# Reading the interface between a minibinder and a LuxR-family protein

Target, a LuxR-family bacterial regulatory protein from Gaiella occulta: MHGDIDRLVPVIVVSGELTIAGWSVGAEELTGLPRREVEGKACWDVLRLRRADGKAICAAECAVHQRALAGTCAIESRALLRPDVAGGREVSVVTMPLDAGSSRMVAHVLIPAPAPGMDGEQAVALSPRQLEVLRHLEAGLATKEIAGELGLSPHTVRNHVQSILRALGVPTRARAINRARSLGLL

Starting minibinder, 68 residues: SEIQKFFENVYKNLAKMLEEGGMTKEQAEAAIELLNQLIMQYGDQIDPELLKKMEKLMKKLREAKAAQ

Folding the sequences together gives this model.
Amino acid sequence: MHGDIDRLVPVIVVSGELTIAGWSVGAEELTGLPRREVEGKACWDVLRLRRADGKAICAAECAVHQRALAGTCAIESRALLRPDVAGGREVSVVTMPLDAGSSRMVAHVLIPAPAPGMDGEQAVALSPRQLEVLRHLEAGLATKEIAGELGLSPHTVRNHVQSILRALGVPTRARAINRARSLGLL
Amino acid sequence: SEIQKFFENVYKNLAKMLEEGGMTKEQAEAAIELLNQLIMQYGDQIDPELLKKMEKLMKKLREAKAAQ
Repeated sequence: MHGDIDRLVPVIVVSGELTIAGWSVGAEELTGLPRREVEGKACWDVLRLRRADGKAICAAECAVHQRALAGTCAIESRALLRPDVAGGREVSVVTMPLDAGSSRMVAHVLIPAPAPGMDGEQAVALSPRQLEVLRHLEAGLATKEIAGELGLSPHTVRNHVQSILRALGVPTRARAINRARSLGLL
Repeated sequence: SEIQKFFENVYKNLAKMLEEGGMTKEQAEAAIELLNQLIMQYGDQIDPELLKKMEKLMKKLREAKAAQ
């Protein structure tokens, strides 16, 4: 695992033998498990992902991994980390072959769901107008486009965006969208 | 660059999955979220043409999600 990829979002690189060959800084932050404790271990034993109904996703013969080695991308939504890892936080897992000159590696990217225990669930009070602006931000519209859609000046839209960022406690538009989804506002 | 190659790999795999069809609403949402997080964290370190492709892919994923 090269050092540059260590700075990516929660990314786990797995060998053809189902051992952890890479564990990003994002994976350490998400799971609380340092790379040195997981490298070389069986990925299915470390992750133990389950569906909401309790059925195991991770197993010693991981079909998702085998299909990824064969070139098939998979997305597992609503997977649960084990309870002693990030409080059993819900994640989506995007699994894909890793194109690094060897067809024997697989990448798992973990996309965390919002943590219910952070006080981010305190009622974030967005006005109806702010919610409209936020929905257009999610749709990918630029400030001028949003202004046109809502009959507002671009300056007014920028003010709404700044107010949304403050209300959600995030510094960027992209993080505001992610945070709002985590809070159920979108 | 290694980051560029990773982003190209992500784009290629997600675009293929979308083209093949059958993505659920939840799967499309997860794909959009992955692309958003990658662009947010590293978007200024990748080729602008690839960034444009990824933004276009996100639009297609949103359309697929809406079509349910």

The binder lays its first two helices across the target's N-terminal segment and a largely nonpolar strand surface that includes C73, I75, V94, M96, V109 and I111. Every structure and every effect on binding here is computed, not measured. Each design is compared with the parent, the best sequence so far. Substitutions always belong to the binder.

## 1. E2D+Q27H+A30F

It would seem that E2D+Q27H+A30F leaves predicted affinity far lower. No reliable pose emerges. The parent's E2 hydrogen-bonds to target H2, and its Q27 to the target's I75 backbone. A30 only grazes the target, but phenylalanine may need more room than that gap offers.

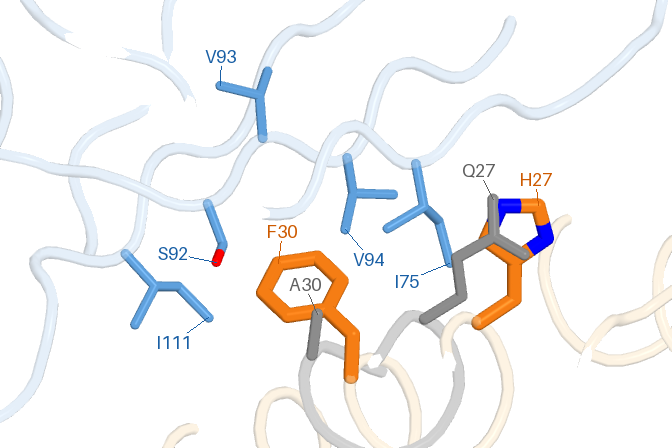
A30F and Q27H near target I75, S92 and I111, with old side chains gray, new ones orange and target residues blue. Only one of the repeated predictions is pictured each time, with dashes for its possible hydrogen bonds; only those that persist from model to model count as bonds in the text.

## 2. K12N+L14F+Q27W

Against the parent, K12N+L14F+Q27W loses heavily on predicted affinity. Its placement is uncertain. Asparagine cannot keep K12's salt bridge to target D99, and the two aromatic rings may crowd target I75.

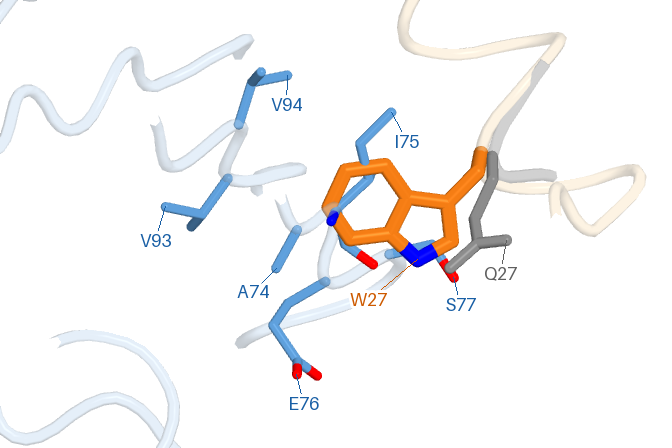
Q27W laid onto the parent's pose, near target I75 and S77.

## 3. E2F+A30D+K65Y

The sequence containing E2F+A30D+K65Y is predicted to bind far more loosely, with no dependable pose. Phenylalanine lacks E2's hydrogen-bonding side chain, and D30 would bring charge near target I75 and I111. K65 has no steady contact to lose.

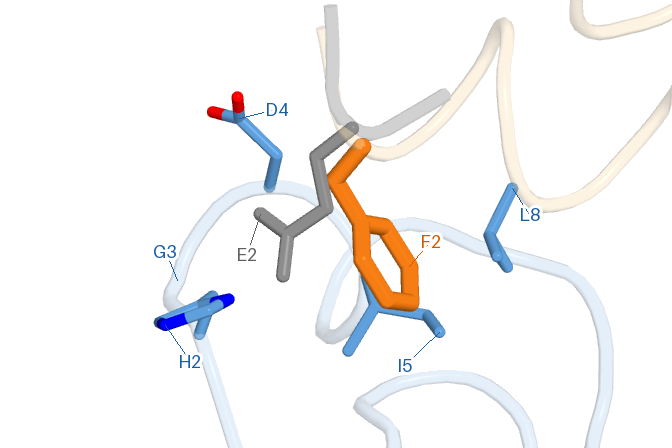
E2F laid onto the parent's pose, near target H2, D4 and I5.

## 4. F6W+L14D+E33D

F6W+L14D+E33D appears to lower predicted affinity sharply, leaving the pose unresolved. The parent's F6 rests on target I5 and V11, and its E33 on I111. L14D puts charge beside nonpolar target C73, I75 and V94, plausibly a costly place for it.

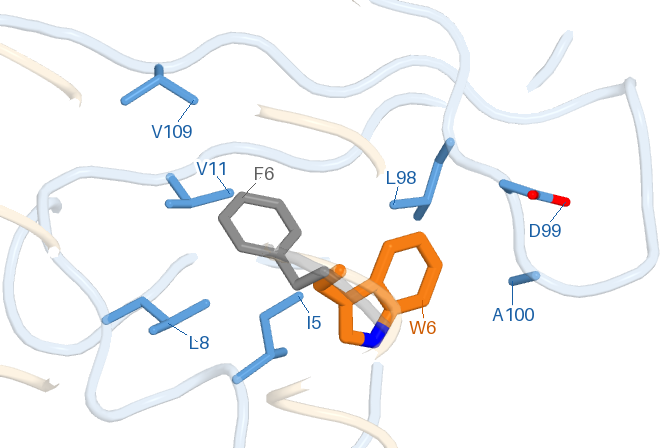
F6W laid onto the parent's pose, near target I5, V11 and L98.

## 5. E2Q+N13A+R62I

The E2Q+N13A+R62I variant falls far behind the parent on predicted affinity and has no trustworthy pose. N13 nestles against target C73, M96 and P97, a space alanine may underfill, though the other substitutions could contribute.

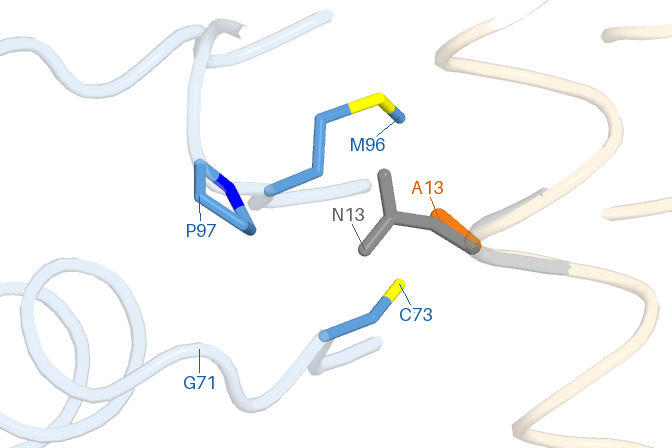
N13A laid onto the parent's pose, near target C73, M96 and P97.

## 6. M17L+E33R+L51V

With M17L+E33R+L51V, predicted binding is tighter, and this design becomes the parent. The pose shifts. Where E33 lay against target I111, the longer R33 hydrogen-bonds to target S92. L17 keeps methionine's contact with target I75, and position 51 still has no steady partner. Arginine is a plausible contributor, but is not isolated here.

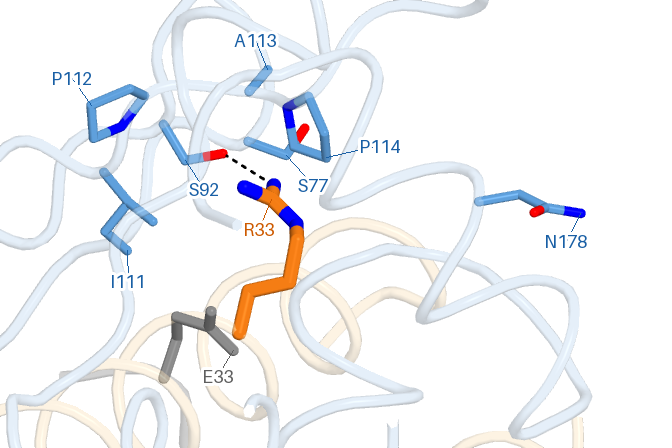
E33R near target S92, I111 and P112.

## 7. N13D+Q27A+M40R

It would seem that N13D+Q27A+M40R leaves predicted affinity much lower, with no settled pose. D13 would put charge against target M96 and P97, while A27 has no amide to bond with the target's I75 backbone.

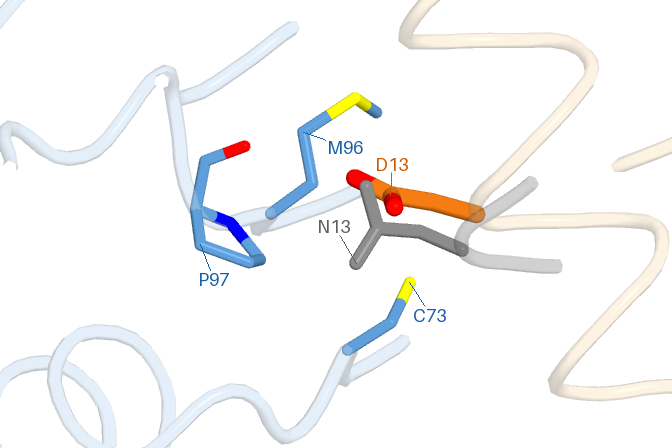
N13D near target C73, M96 and P97.

## 8. E2D+Q27H+R33W

Against the parent, E2D+Q27H+R33W loses by a wide predicted margin and finds no reliable placement. All three substitutions replace hydrogen-bonding residues: E2 bonds to target H2 and G3, Q27 to I75, and R33 to S92.

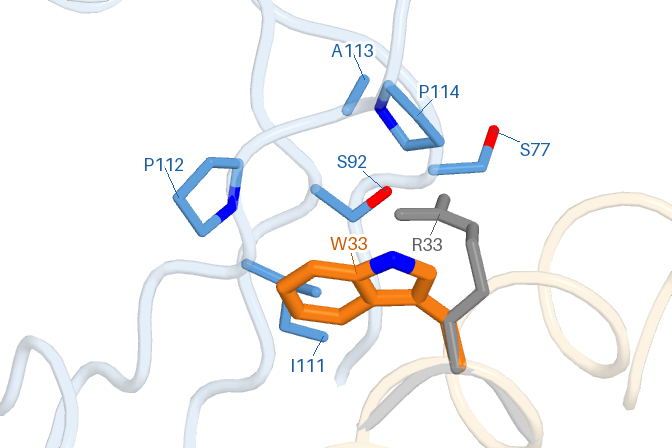
R33W laid onto the parent's pose, near target S92, I111 and P114.

## 9. E26D+R33E+R62K

The sequence containing E26D+R33E+R62K is predicted to bind more loosely. D26 gains a salt bridge to target R78, but E33 trades the bond with target S92 for contact with I111. Position 62 has no steady contact either way. The new salt bridge apparently cannot offset what is lost.

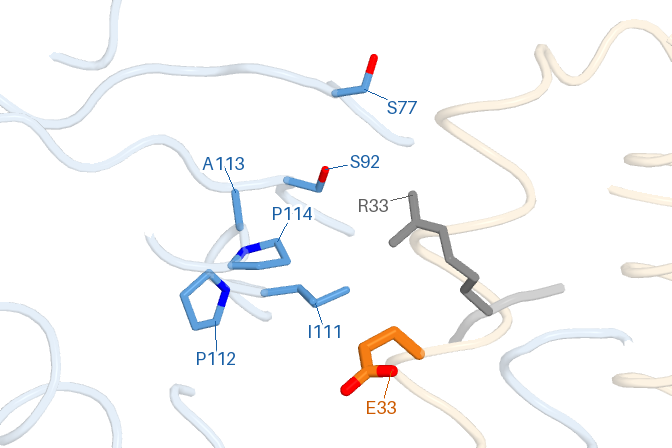
R33E near target S92 and I111.

## 10. F6M+Q27N+N36Y

F6M+Q27N+N36Y appears to cut predicted affinity steeply, and the pose is indeterminate. Methionine gives up the ring that F6 sets against target I5, V11 and V109. Asparagine keeps Q27's amide but, one carbon shorter, may not reach the target's I75 backbone.

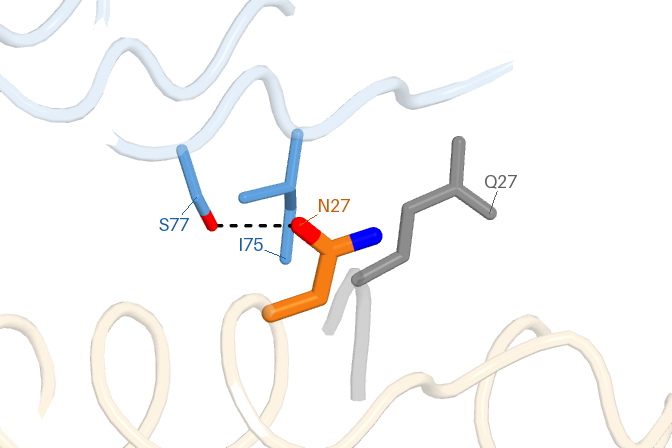
Q27N near target I75 and S77.

## 11. L34I+N36H+R62P

The L34I+N36H+R62P variant trails the parent badly on predicted affinity. I34 keeps leucine's contacts with target V94 and I111 but loses V109. The pose shifts, and binder E2 and N9 lose backbone bonds to target G3 and P97. Neither H36 nor P62 steadily touches the target, though proline could disturb helix 3.

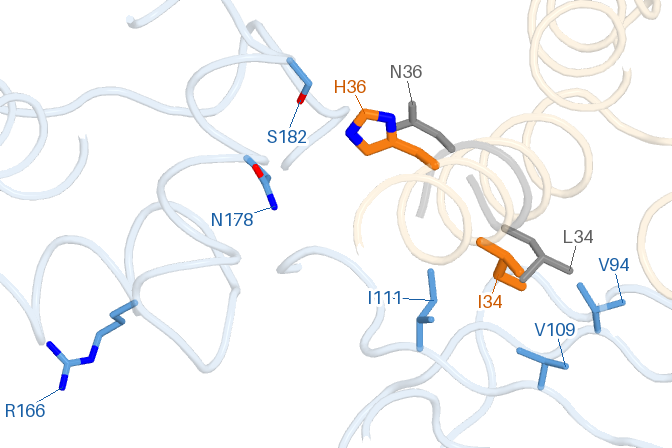
L34I and N36H, with target V94, V109, I111 and N178.

## 12. L14P+L38I+R62Q

With L14P+L38I+R62Q, predicted binding is far looser and no credible pose remains. The replaced residues touch the target lightly at most, so contacts explain little. Proline, lacking a backbone NH, may disrupt helix 1.

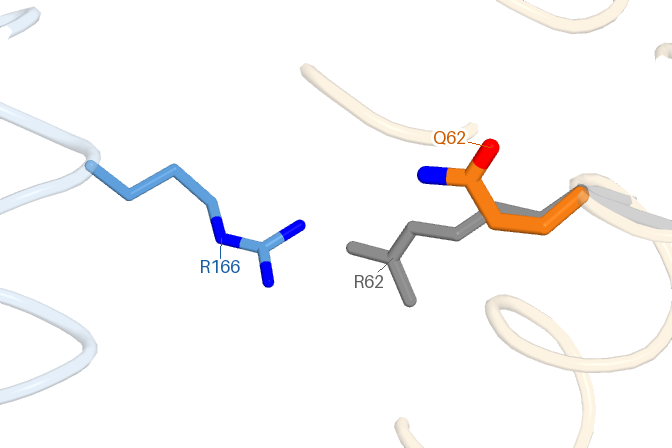
R62Q laid onto the parent's pose, with target R166.

## 13. E2F

It would seem that E2F alone leaves predicted affinity higher, making this the parent. F2 gives up glutamate's backbone bonds to target H2 and G3 and finds no steady partner. Meanwhile, binder R33 gains contact with target I111 and backbone bonds to P112 and G120. The local contacts do not explain the gain, but they show that E2's bonds are dispensable. Design 3 may have suffered from its other substitutions or its different parent.

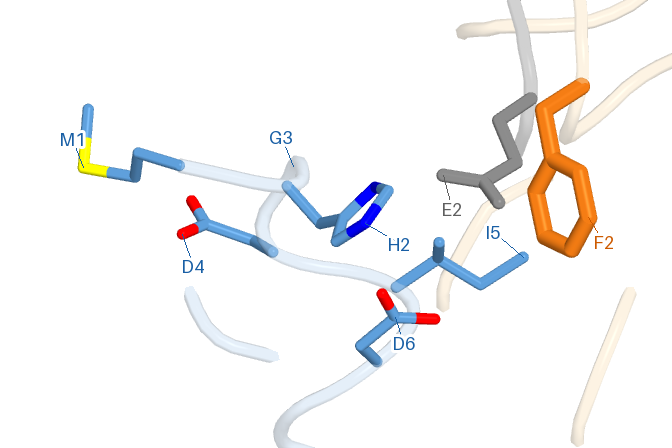
E2F near target M1, H2, G3 and D4.

## 14. R33E

Against the parent, R33E alone loses heavily on predicted affinity. R33 bonds to target S92 and the backbones of P112 and G120, while lying along I111, P114, E121 and Q122. Glutamate keeps only I111. The pose shifts, and binder E29 and I32 lose target G120 and E121. Arginine's reach and multiple hydrogen-bond donors probably help hold this acidic loop, which a shorter, negative side chain cannot do.

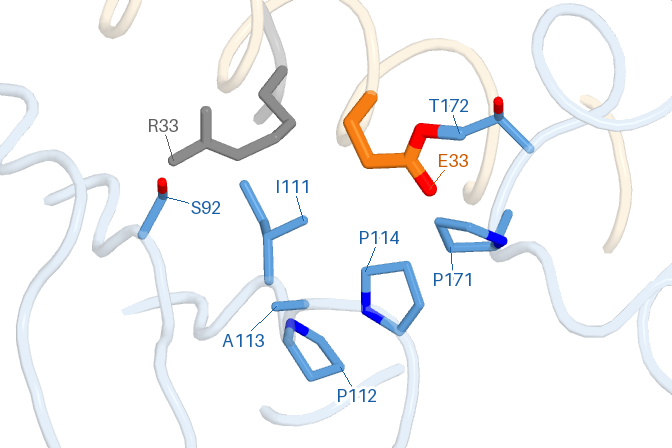
R33E near target S92, I111, P112 and P114.

## 15. F7L+L17Y+Q37M

The sequence containing F7L+L17Y+Q37M is predicted to bind more tightly and becomes the parent. Q37 only brushed the target, whereas nonpolar M37 settles against target V9. Y17 covers target C73 and I75, as leucine did, and L7 loses a faint contact with target I5. Binder F2 now meets target M1 and D4, and F6 gains L8 while losing V109. Better nonpolar packing may explain the result, but no single substitution can claim it.

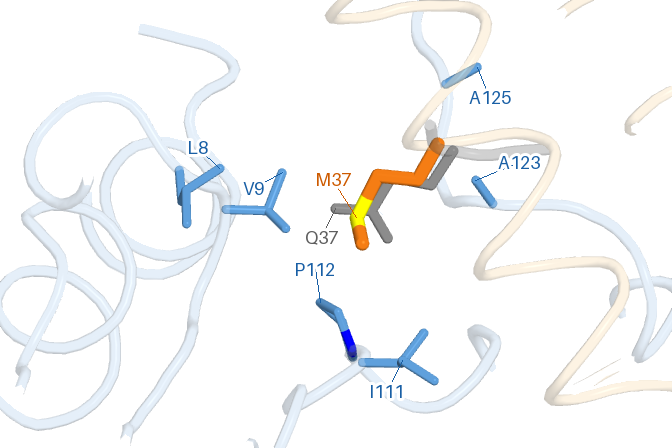
Q37M near target L8, V9 and I111.

## 16. F6W+R33W+R62K

F6W+R33W+R62K appears to leave predicted affinity far lower, without a reliable pose. W6 may overfill F6's site among target L8, V11 and L98, and W33 cannot reproduce arginine's array of hydrogen bonds. In this parent, R62 also forms a salt bridge with target E121, which lysine might or might not retain.

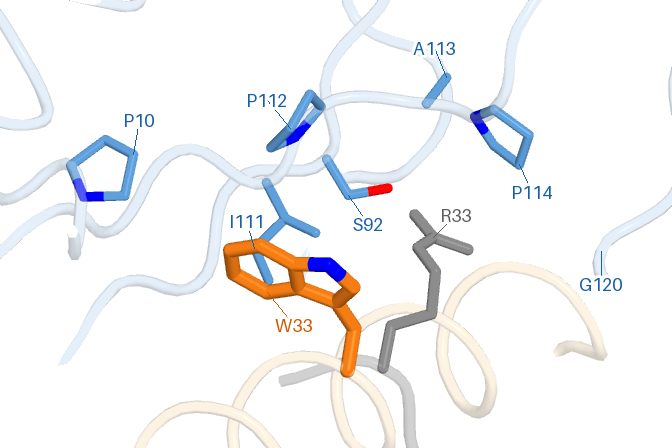
R33W near target S92, I111, P112 and G120.

## 17. F2Y+L7N+Y17M

Against the parent, F2Y+L7N+Y17M loses on predicted affinity. Y2 touches target H2 instead of M1, D4, I5 and L8. M17 keeps target I75 but loses C73, and position 7 remains without a steady contact. The pose shifts, and binder K16 loses its bond to target G71. Thinner packing at both ends of helix 1 may be responsible.

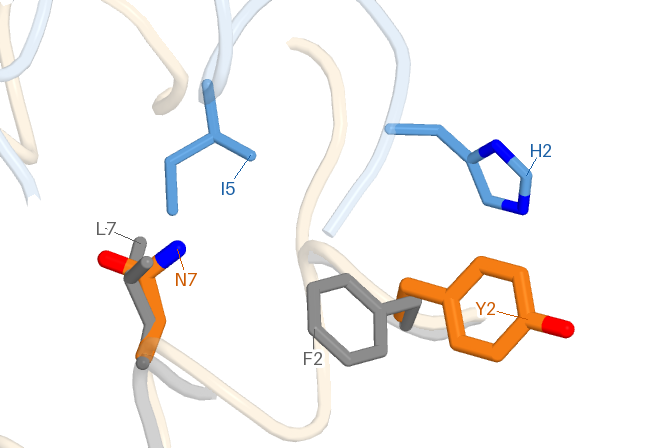
F2Y and L7N near target H2 and I5, with the parent laid onto the new pose.

## What this target wants

The best sequence is design 15: SFIQKFLENVYKNLAKYLEEGGMTKEQAEAAIRLLNMLIMQYGDQIDPELVKKMEKLMKKLREAKAAQ

It carries E2F+F7L+M17Y+E33R+Q37M+L51V, and is predicted to bind far better than the start, with a confidently modelled interface.

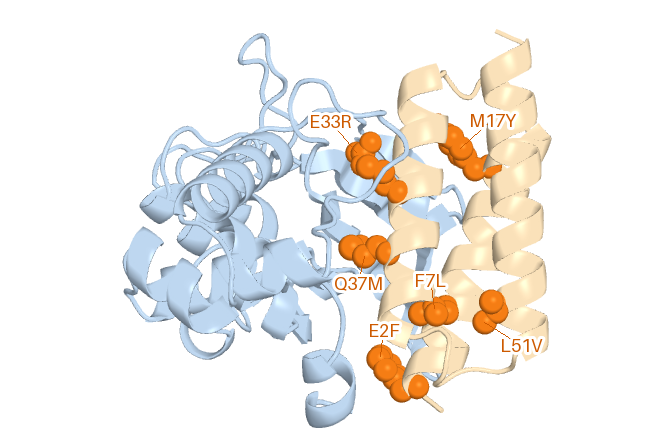
The final complex, with the target pale blue, the binder pale orange and side chains that differ from the start as orange spheres.

The predictions most clearly favor arginine at binder position 33, reaching target S92 and the P112 and G120 backbones, and phenylalanine over glutamate at position 2. Single substitutions support both.

The remaining preferences are inferred from contacts and combined substitutions. The predictions favor nonpolar or aromatic packing, with binder F6 on target L8, V11 and L98, V10 on M96, Y17 on C73 and I75, L34 on V94, V109 and I111, and M37 on V9. They also favor keeping two neutral amides, N13 against target C73, M96 and P97, and Q27 bonded to the I75 backbone. Binder R62 and K65 supply positive charge to target E121.

The predictions disfavor acids or tryptophan at position 33 and proline within the helices. Every design that replaces binder F6, N13, L14, Q27 or A30 loses its pose, although always alongside other substitutions, so these residues are best kept until tested singly.